The target was a halobacterial Mut7-C RNAse domain-containing protein: MARRLLLDVMLGKLARYLRMCGYDAAYALDHGVEADDDVLALARDEDRQLVTRDRQLAERAPGGVHVGSREIEDQLRELRREGFELTLSDRPTRCGRCNGRVEPVDAGEAVPDYAPDPADTPCHRCRDCGQVFWKGSHWDDVRERLARL

The starting design was a 70-residue minibinder: QSDEEIVEFFADFIENMLDMFGGFYQPLYDKLKEFKRRGASRREYRELFEELFRKRPEEMERYWRRFRRR

A model of the two together, with the target as the first chain:
């Protein structure tokens, strides 16, 4: 599914999870957008389906999705009921931080000090923000969480 | 606050920092899991937090601003 999403300011963690599941999921605060009318305009201008905890805002947006819970697992269950596929891919495609596309890091390529050696651990780098990602314990915890939904 | 509450606070904190700021915090997530597994002291948690605040003060400030919206 090629859903293009916009997550409101209250849903930053959910946006990261959706990006890990391969969705194009923009986050309103990354675009400096917080006010309701600006959120609706961004969703319209970029042809994005709005996901929000604000019921009235969701009703104003064409195809808007309301998620009522503050808890990530319940939010994910709500999205699954709305027809979202929520599985981690074997190959990451989206940056969890900024929603940019990610690309594999070559084994001999330099990485930031926080990242493992790409020769030992497959790494991906975001084309937009430069963050380096890999499948570590957080990835495994997210996979397990998604599996028990 | 109990030791379990302190551990859960830091676990939520690091996960939120991963959410907001990305990959620098991934190794710290692993360190936190190690702390939980071996029962690290309150002093070890404090030292980690103080180091992060010293190294990343702008990101720590942004975290606290967003805390009010939750």

The site on the target combined a basic patch (K13, R16 and nearby R97), an aromatic stretch (Y114, F133 and W134, beside Q131) and a helix carrying S137, H138, D141 and R145. The binder met it mainly with its first two helices and the loop between them. Every structure and binding effect here was computed by prediction, not measured. Below, mutated residues belong to the binder and their partners to the target.

Step 1 was G22P/Q26D/R37K. Loop residue G22 had only grazed the target, Q26 in helix 2 had rested on W134, and R37 had no stable partner. This binder was predicted to bind less avidly than the starting design. No reliable pose emerged, so the responsible mutation was unclear.

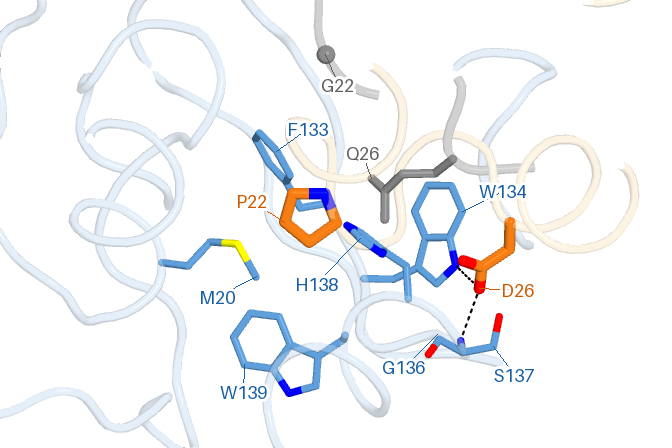
Q26D and G22P near target F133, W134 and H138, with old side chains gray, new ones orange and target residues blue. In every panel, a dashed line is a polar contact in that particular model; only those that persist from model to model count as bonds in the text.

Step 2, again from the start, was G22P/F24E/R42L. Besides the glycine, it replaced F24, which had leaned on Y114, and R42, which had no lasting contact. Predicted binding strengthened, making this the best design so far. P22 settled against F133, while E24 stayed on Y114 and hydrogen-bonded to Q131. L42 found no partner. Proline may have stiffened the loop while glutamate added a polar anchor, though the credit could not be divided.

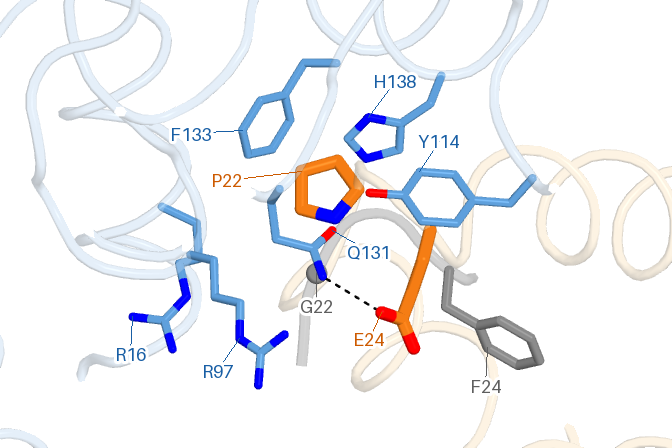
F24E and G22P with target Y114, Q131 and F133.

Step 3 tried D19N/Q26R/R56K. D19 in helix 1 had formed a salt bridge with K13 and a hydrogen bond with H138, Q26 had bonded to the W134 backbone, and R56 had sat near the like-charged R97. Relative to the best design so far, the model strongly disfavored this complex and found no dependable pose. Removing an acid and adding a base plausibly suited this basic site poorly.

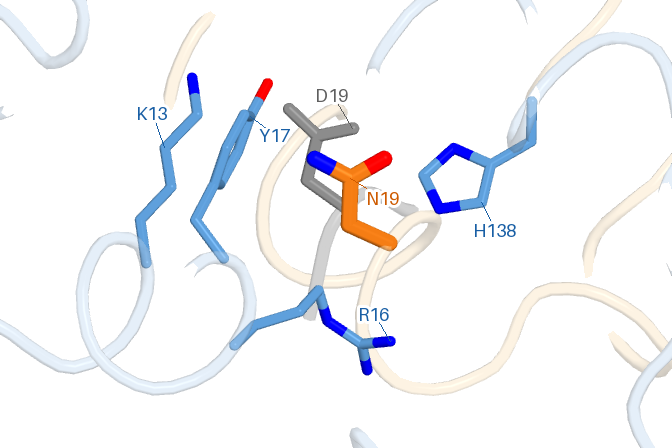
D19N with target K13, R16 and H138.

Step 4, P22Q/G23D/R56I, changed the proline on F133, the glycine skimming Q131 through W134, and the arginine near R97. The variant was expected to bind far less avidly and could not be placed with confidence. Replacing proline and glycine together may have distorted the loop.

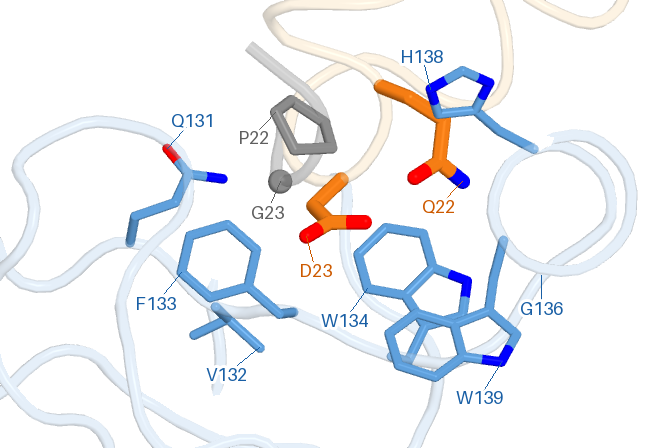
G23D and P22Q beside target Q131, F133 and W134.

Step 5 made a single mutation, E34D, at a helix 2 position with no regular partner. Computed binding strengthened greatly, and this became the best design so far. D34 also made no lasting contact, but the binder's P27 gained packing on Y114 and its Y29 on S137. Helix 2 may have seated better, although the contacts did not explain so large a gain.

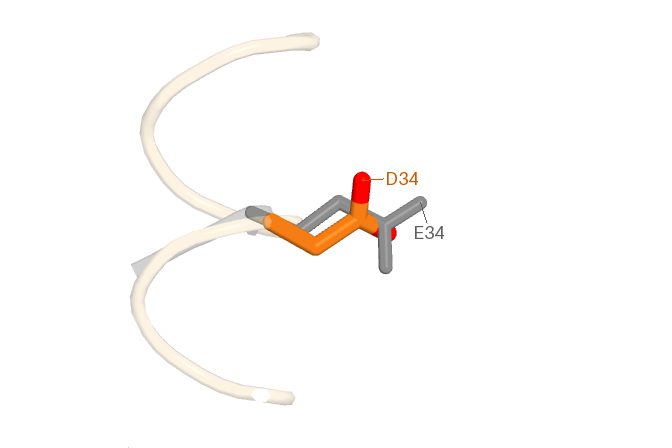
E34D, with no target residue close enough to draw.

Step 6 was F21I/P27S/K33F. F21 had lain against R16 and R97, P27 against Y114 and W134, and K33 had paired with D141. These mutations seemed to disfavor the modelled complex heavily, leaving no trustworthy pose. The likely costs were an aromatic face for the arginines, a ring for the aromatics and a charge for D141.

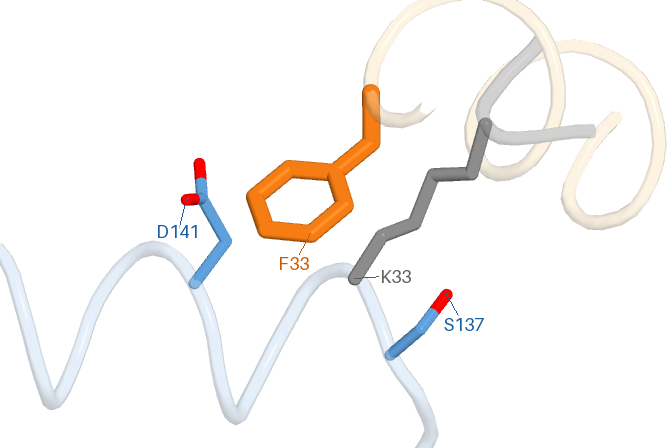
K33F with target S137 and D141.

Step 7 tested Q26D alone, replacing the glutamine that packed on W134 and bonded to its backbone. This binder was predicted to bind much less avidly, and its placement was uncertain. The shorter aspartate probably gave up the hold on W134 with nothing in this design to compensate.

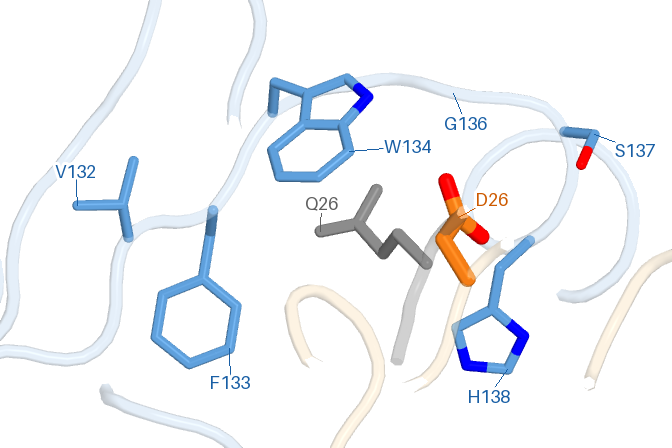
Q26D near target W134, S137 and H138.

Step 8 brought N16Q/M20Y/G23F. The binder's N16 had hydrogen-bonded to K13, its M20 had nestled against G12, K13 and R16, and G23 had brushed the aromatic stretch. Predicted binding weakened sharply, with no convincing pose. All three side chains grew, so crowding was a reasonable suspect.

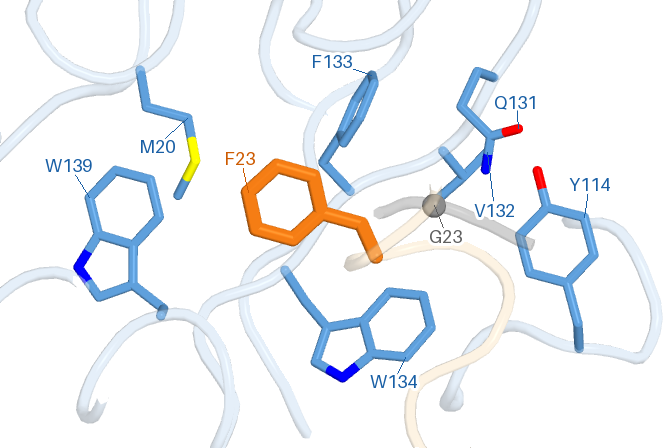
G23F among target Y114, Q131, F133 and W134.

Step 9 was N16T/P22A/R66A. N16 had bonded to K13 and P22 had touched F133, while R66 in helix 4 had packed on L29 and paired with the target's E34. Complex formation was predicted to be less favorable than for the best design so far. The pose shifted, and the smaller residues kept their packing partners but lost the hydrogen bond and salt bridge. Those losses may have outweighed new salt bridges from the binder's D12 and E15 to K13.

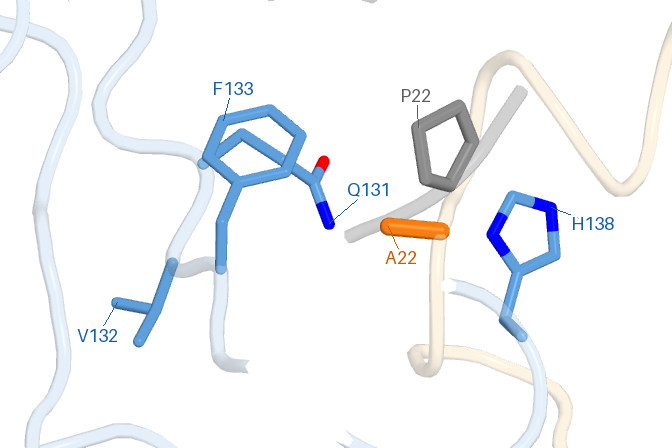
P22A with target F133 and H138.

Step 10, A11H/Q26E/Y63F, altered the unpartnered A11, the glutamine on W134, and Y63, which lightly touched R16, Y27 and L29. The binder was expected to bind far less avidly, and no pose was reliable. Glutamate lacks glutamine's hydrogen-bond donor, one possible cause among the three changes.

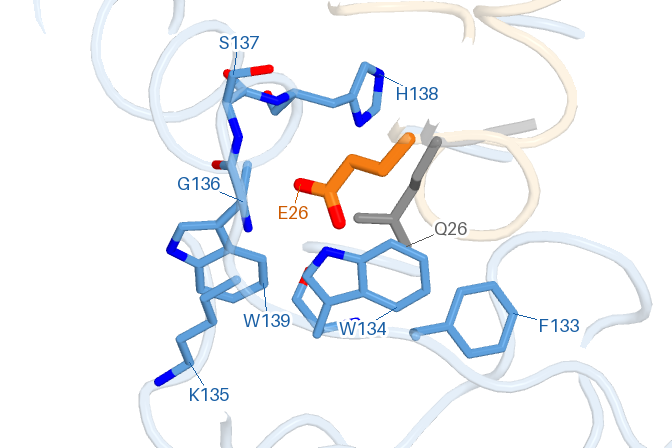
Q26E laid onto the earlier design's pose, near target W134 and S137.

Step 11 combined M20Y/P27S/Y29W. M20 had contacted the basic patch and P27 the aromatics, while Y29 had lain along S137, H138 and D141, hydrogen-bonding to the aspartate. Computed binding fell steeply and the pose became uncertain. Tryptophan's bulk and missing hydroxyl may have mattered, but both other mutations had already appeared in poorly rated variants.

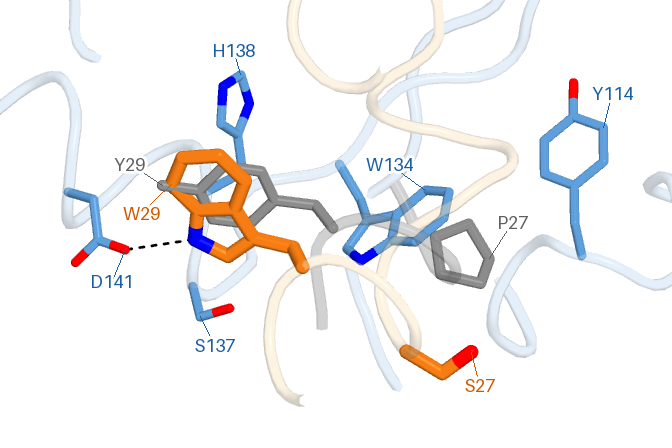
Y29W and P27S with target Y114, W134, H138 and D141.

Step 12 was Y25L alone, at a loop position without a consistent target contact. The prediction strongly disfavored the complex. L25 had no partner either, yet helix 1 rearranged its contacts: N16 traded its hydrogen bond from K13 to R16, and M20 left G12. The effect was presumably indirect, perhaps through loop shape.

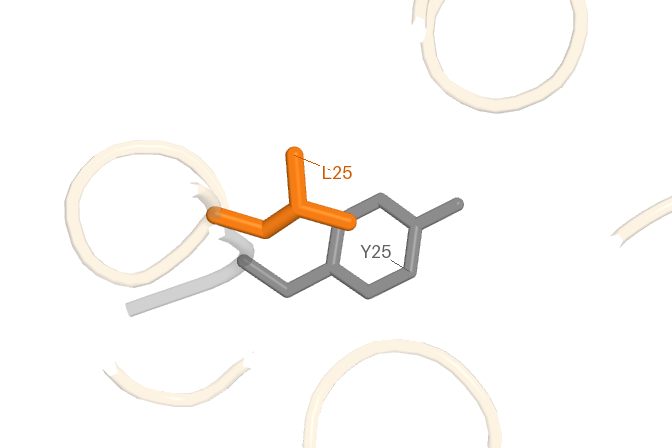
Y25L, with no target residue within drawing range.

Step 13, M20E/D30R/R56D, replaced the methionine on the basic patch, the binder's D30, which bonded to S137, and R56, which lay against R97. This binder was predicted to bind much less avidly and had no credible pose. Acids facing basic residues look attractive, but lost methionine packing or the charge reversal at position 30 may have cost more.

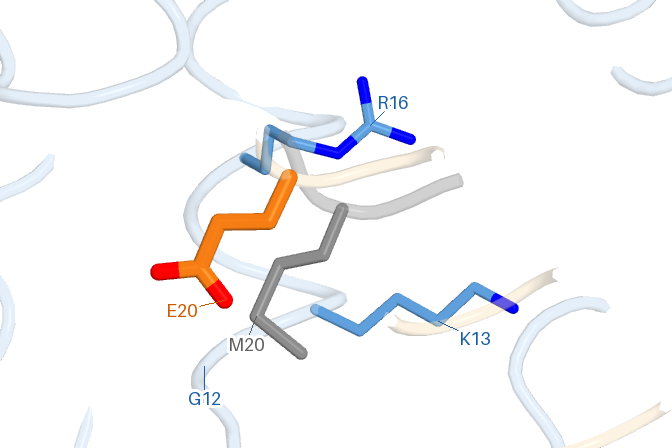
M20E with target G12, K13 and R16.

Step 14 was M20E/Q26M/R56Y, changing the residues on the basic patch, W134 and R97 respectively. Modelled binding weakened greatly, again without a dependable pose. Every replacement of M20 had now fared poorly, suggesting a need for its flexible, nonpolar chain, though none was tested alone.

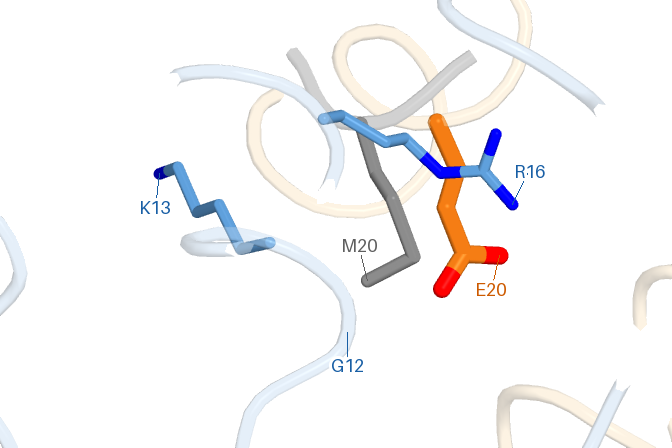
M20E beside target G12, K13 and R16.

Step 15 tried L18Y/Q26E/E59D. L18 had just reached H138, Q26 had held W134, and E59 in helix 4 had paired with R97. The complex was computed to be far less favorable, and its geometry was unresolved. A shorter acid may have fallen short of R97, though either other mutation could have been responsible.

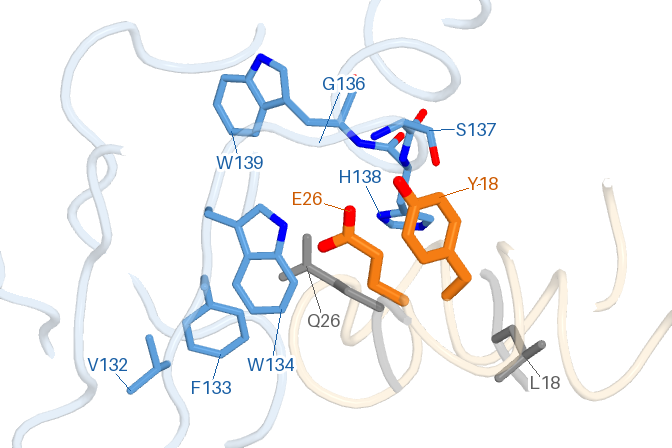
Q26E and L18Y laid onto the earlier design's pose, near target W134 and H138.

Step 16 was D12E/Y25L/Q26D. Neither D12 nor Y25 had a stable partner, and Q26 had held W134. This binder was predicted to bind more avidly and became the best design so far. D26 moved to a hydrogen bond with the S137 backbone and packed on H138, while the binder's E15 regained salt bridges to K13 and R145. E12 and L25 stayed unpartnered.

Y25L and Q26D had each been very unfavorable alone. Perhaps leucine let the loop bring aspartate to the start of the target's helix, where exposed backbone amides welcome an acid. A contribution from D12E could not be excluded.

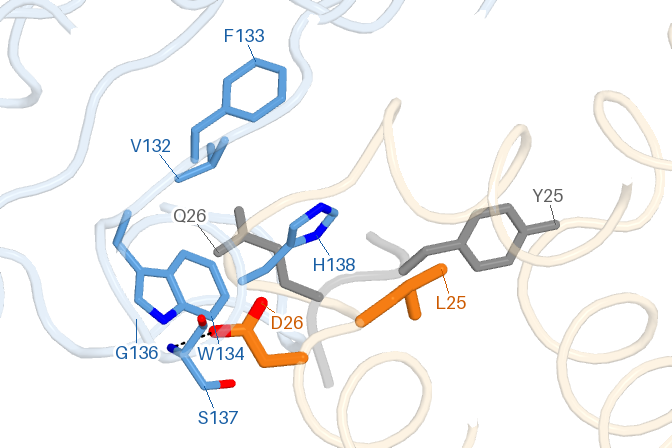
Q26D and Y25L near target W134, S137 and H138.

Step 17 made E24L, removing the glutamate that touched Y114 and hydrogen-bonded to Q131. Predicted binding weakened sharply. L24 packed on Y114 and W134, but the hydrogen bond disappeared, and the binder's P22 and D26 came away from H138. The polar anchor apparently mattered more than extra hydrophobic contact.

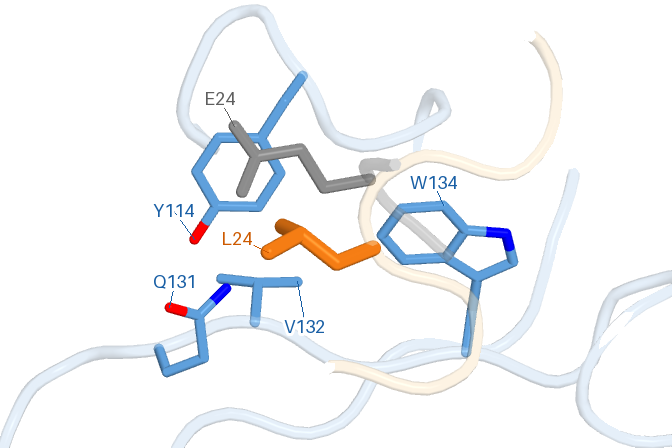
E24L with target Y114, Q131 and W134.

Step 18 was F21Y/R66L/R70I. F21 had packed on R97 and Q131, R66 had touched V9 and L29 and paired with the target's E34, and the binder's R70 had sat near the target's own R70. Relative to the best design so far, the model strongly disfavored this complex. Y21 only grazed the target, L66 kept just V9, and I70 touched M10. Losing the phenylalanine packing and salt bridge probably outweighed any relief from charge repulsion.

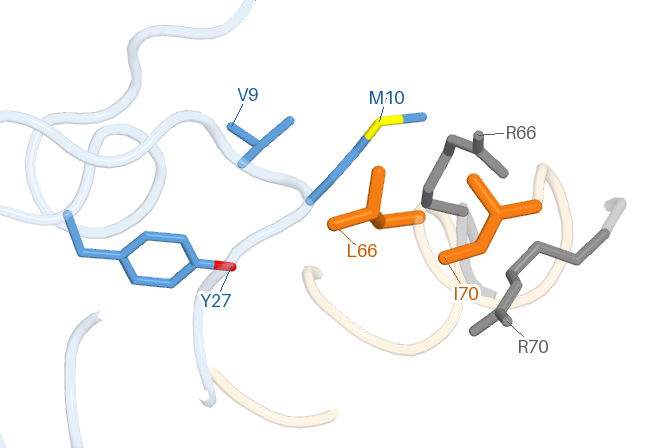
R66L and R70I with target V9, M10 and Y27, the old binder laid onto the new pose.

The best design overall came from step 16 and carried D12E/G22P/F24E/Y25L/Q26D/E34D/R42L. It had a confidently modelled interface and was predicted to bind far better than the start: QSDEEIVEFFAEFIENMLDMFPGELDPLYDKLKDFKRRGASLREYRELFEELFRKRPEEMERYWRRFRRR

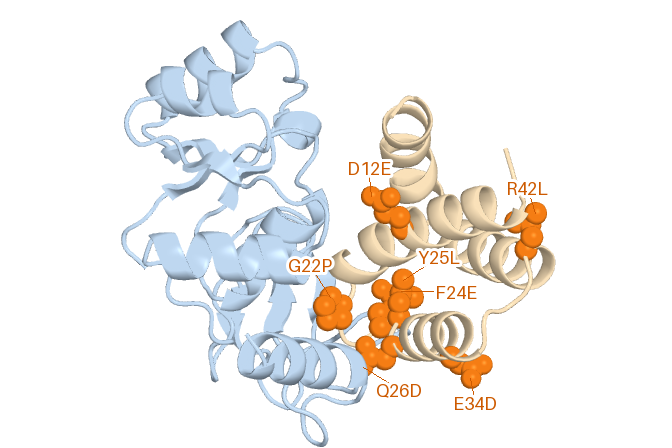
The final complex, with the target pale blue, the binder pale orange and side chains that differ from the start as orange spheres.

For this target, the predictions favored binder acids at 15 and 19 facing K13, with methionine at 20 and phenylalanine at 21 against the target's arginines. In the binder's loop they favored proline at 22 on F133, glycine at 23 and, on direct evidence, glutamate over leucine at 24 for Q131. Aspartate at 26 suited S137 and H138, but only alongside Y25L and D12E. In helix 2, D30 bonded to the target's S137, Y29 and K33 held its D141, and aspartate was preferred at 34 despite having no partner. In helix 4, E59 and R66 paired with the target's R97 and E34, while Y63 bonded to its R16 and D30.

The predictions argued against adding bulk at binder positions 20 and 23 and trading polar anchors for hydrophobic side chains, though much of that evidence came from grouped mutations. They also warned against treating residues without target contacts as free to change, or judging neighboring mutations only one at a time.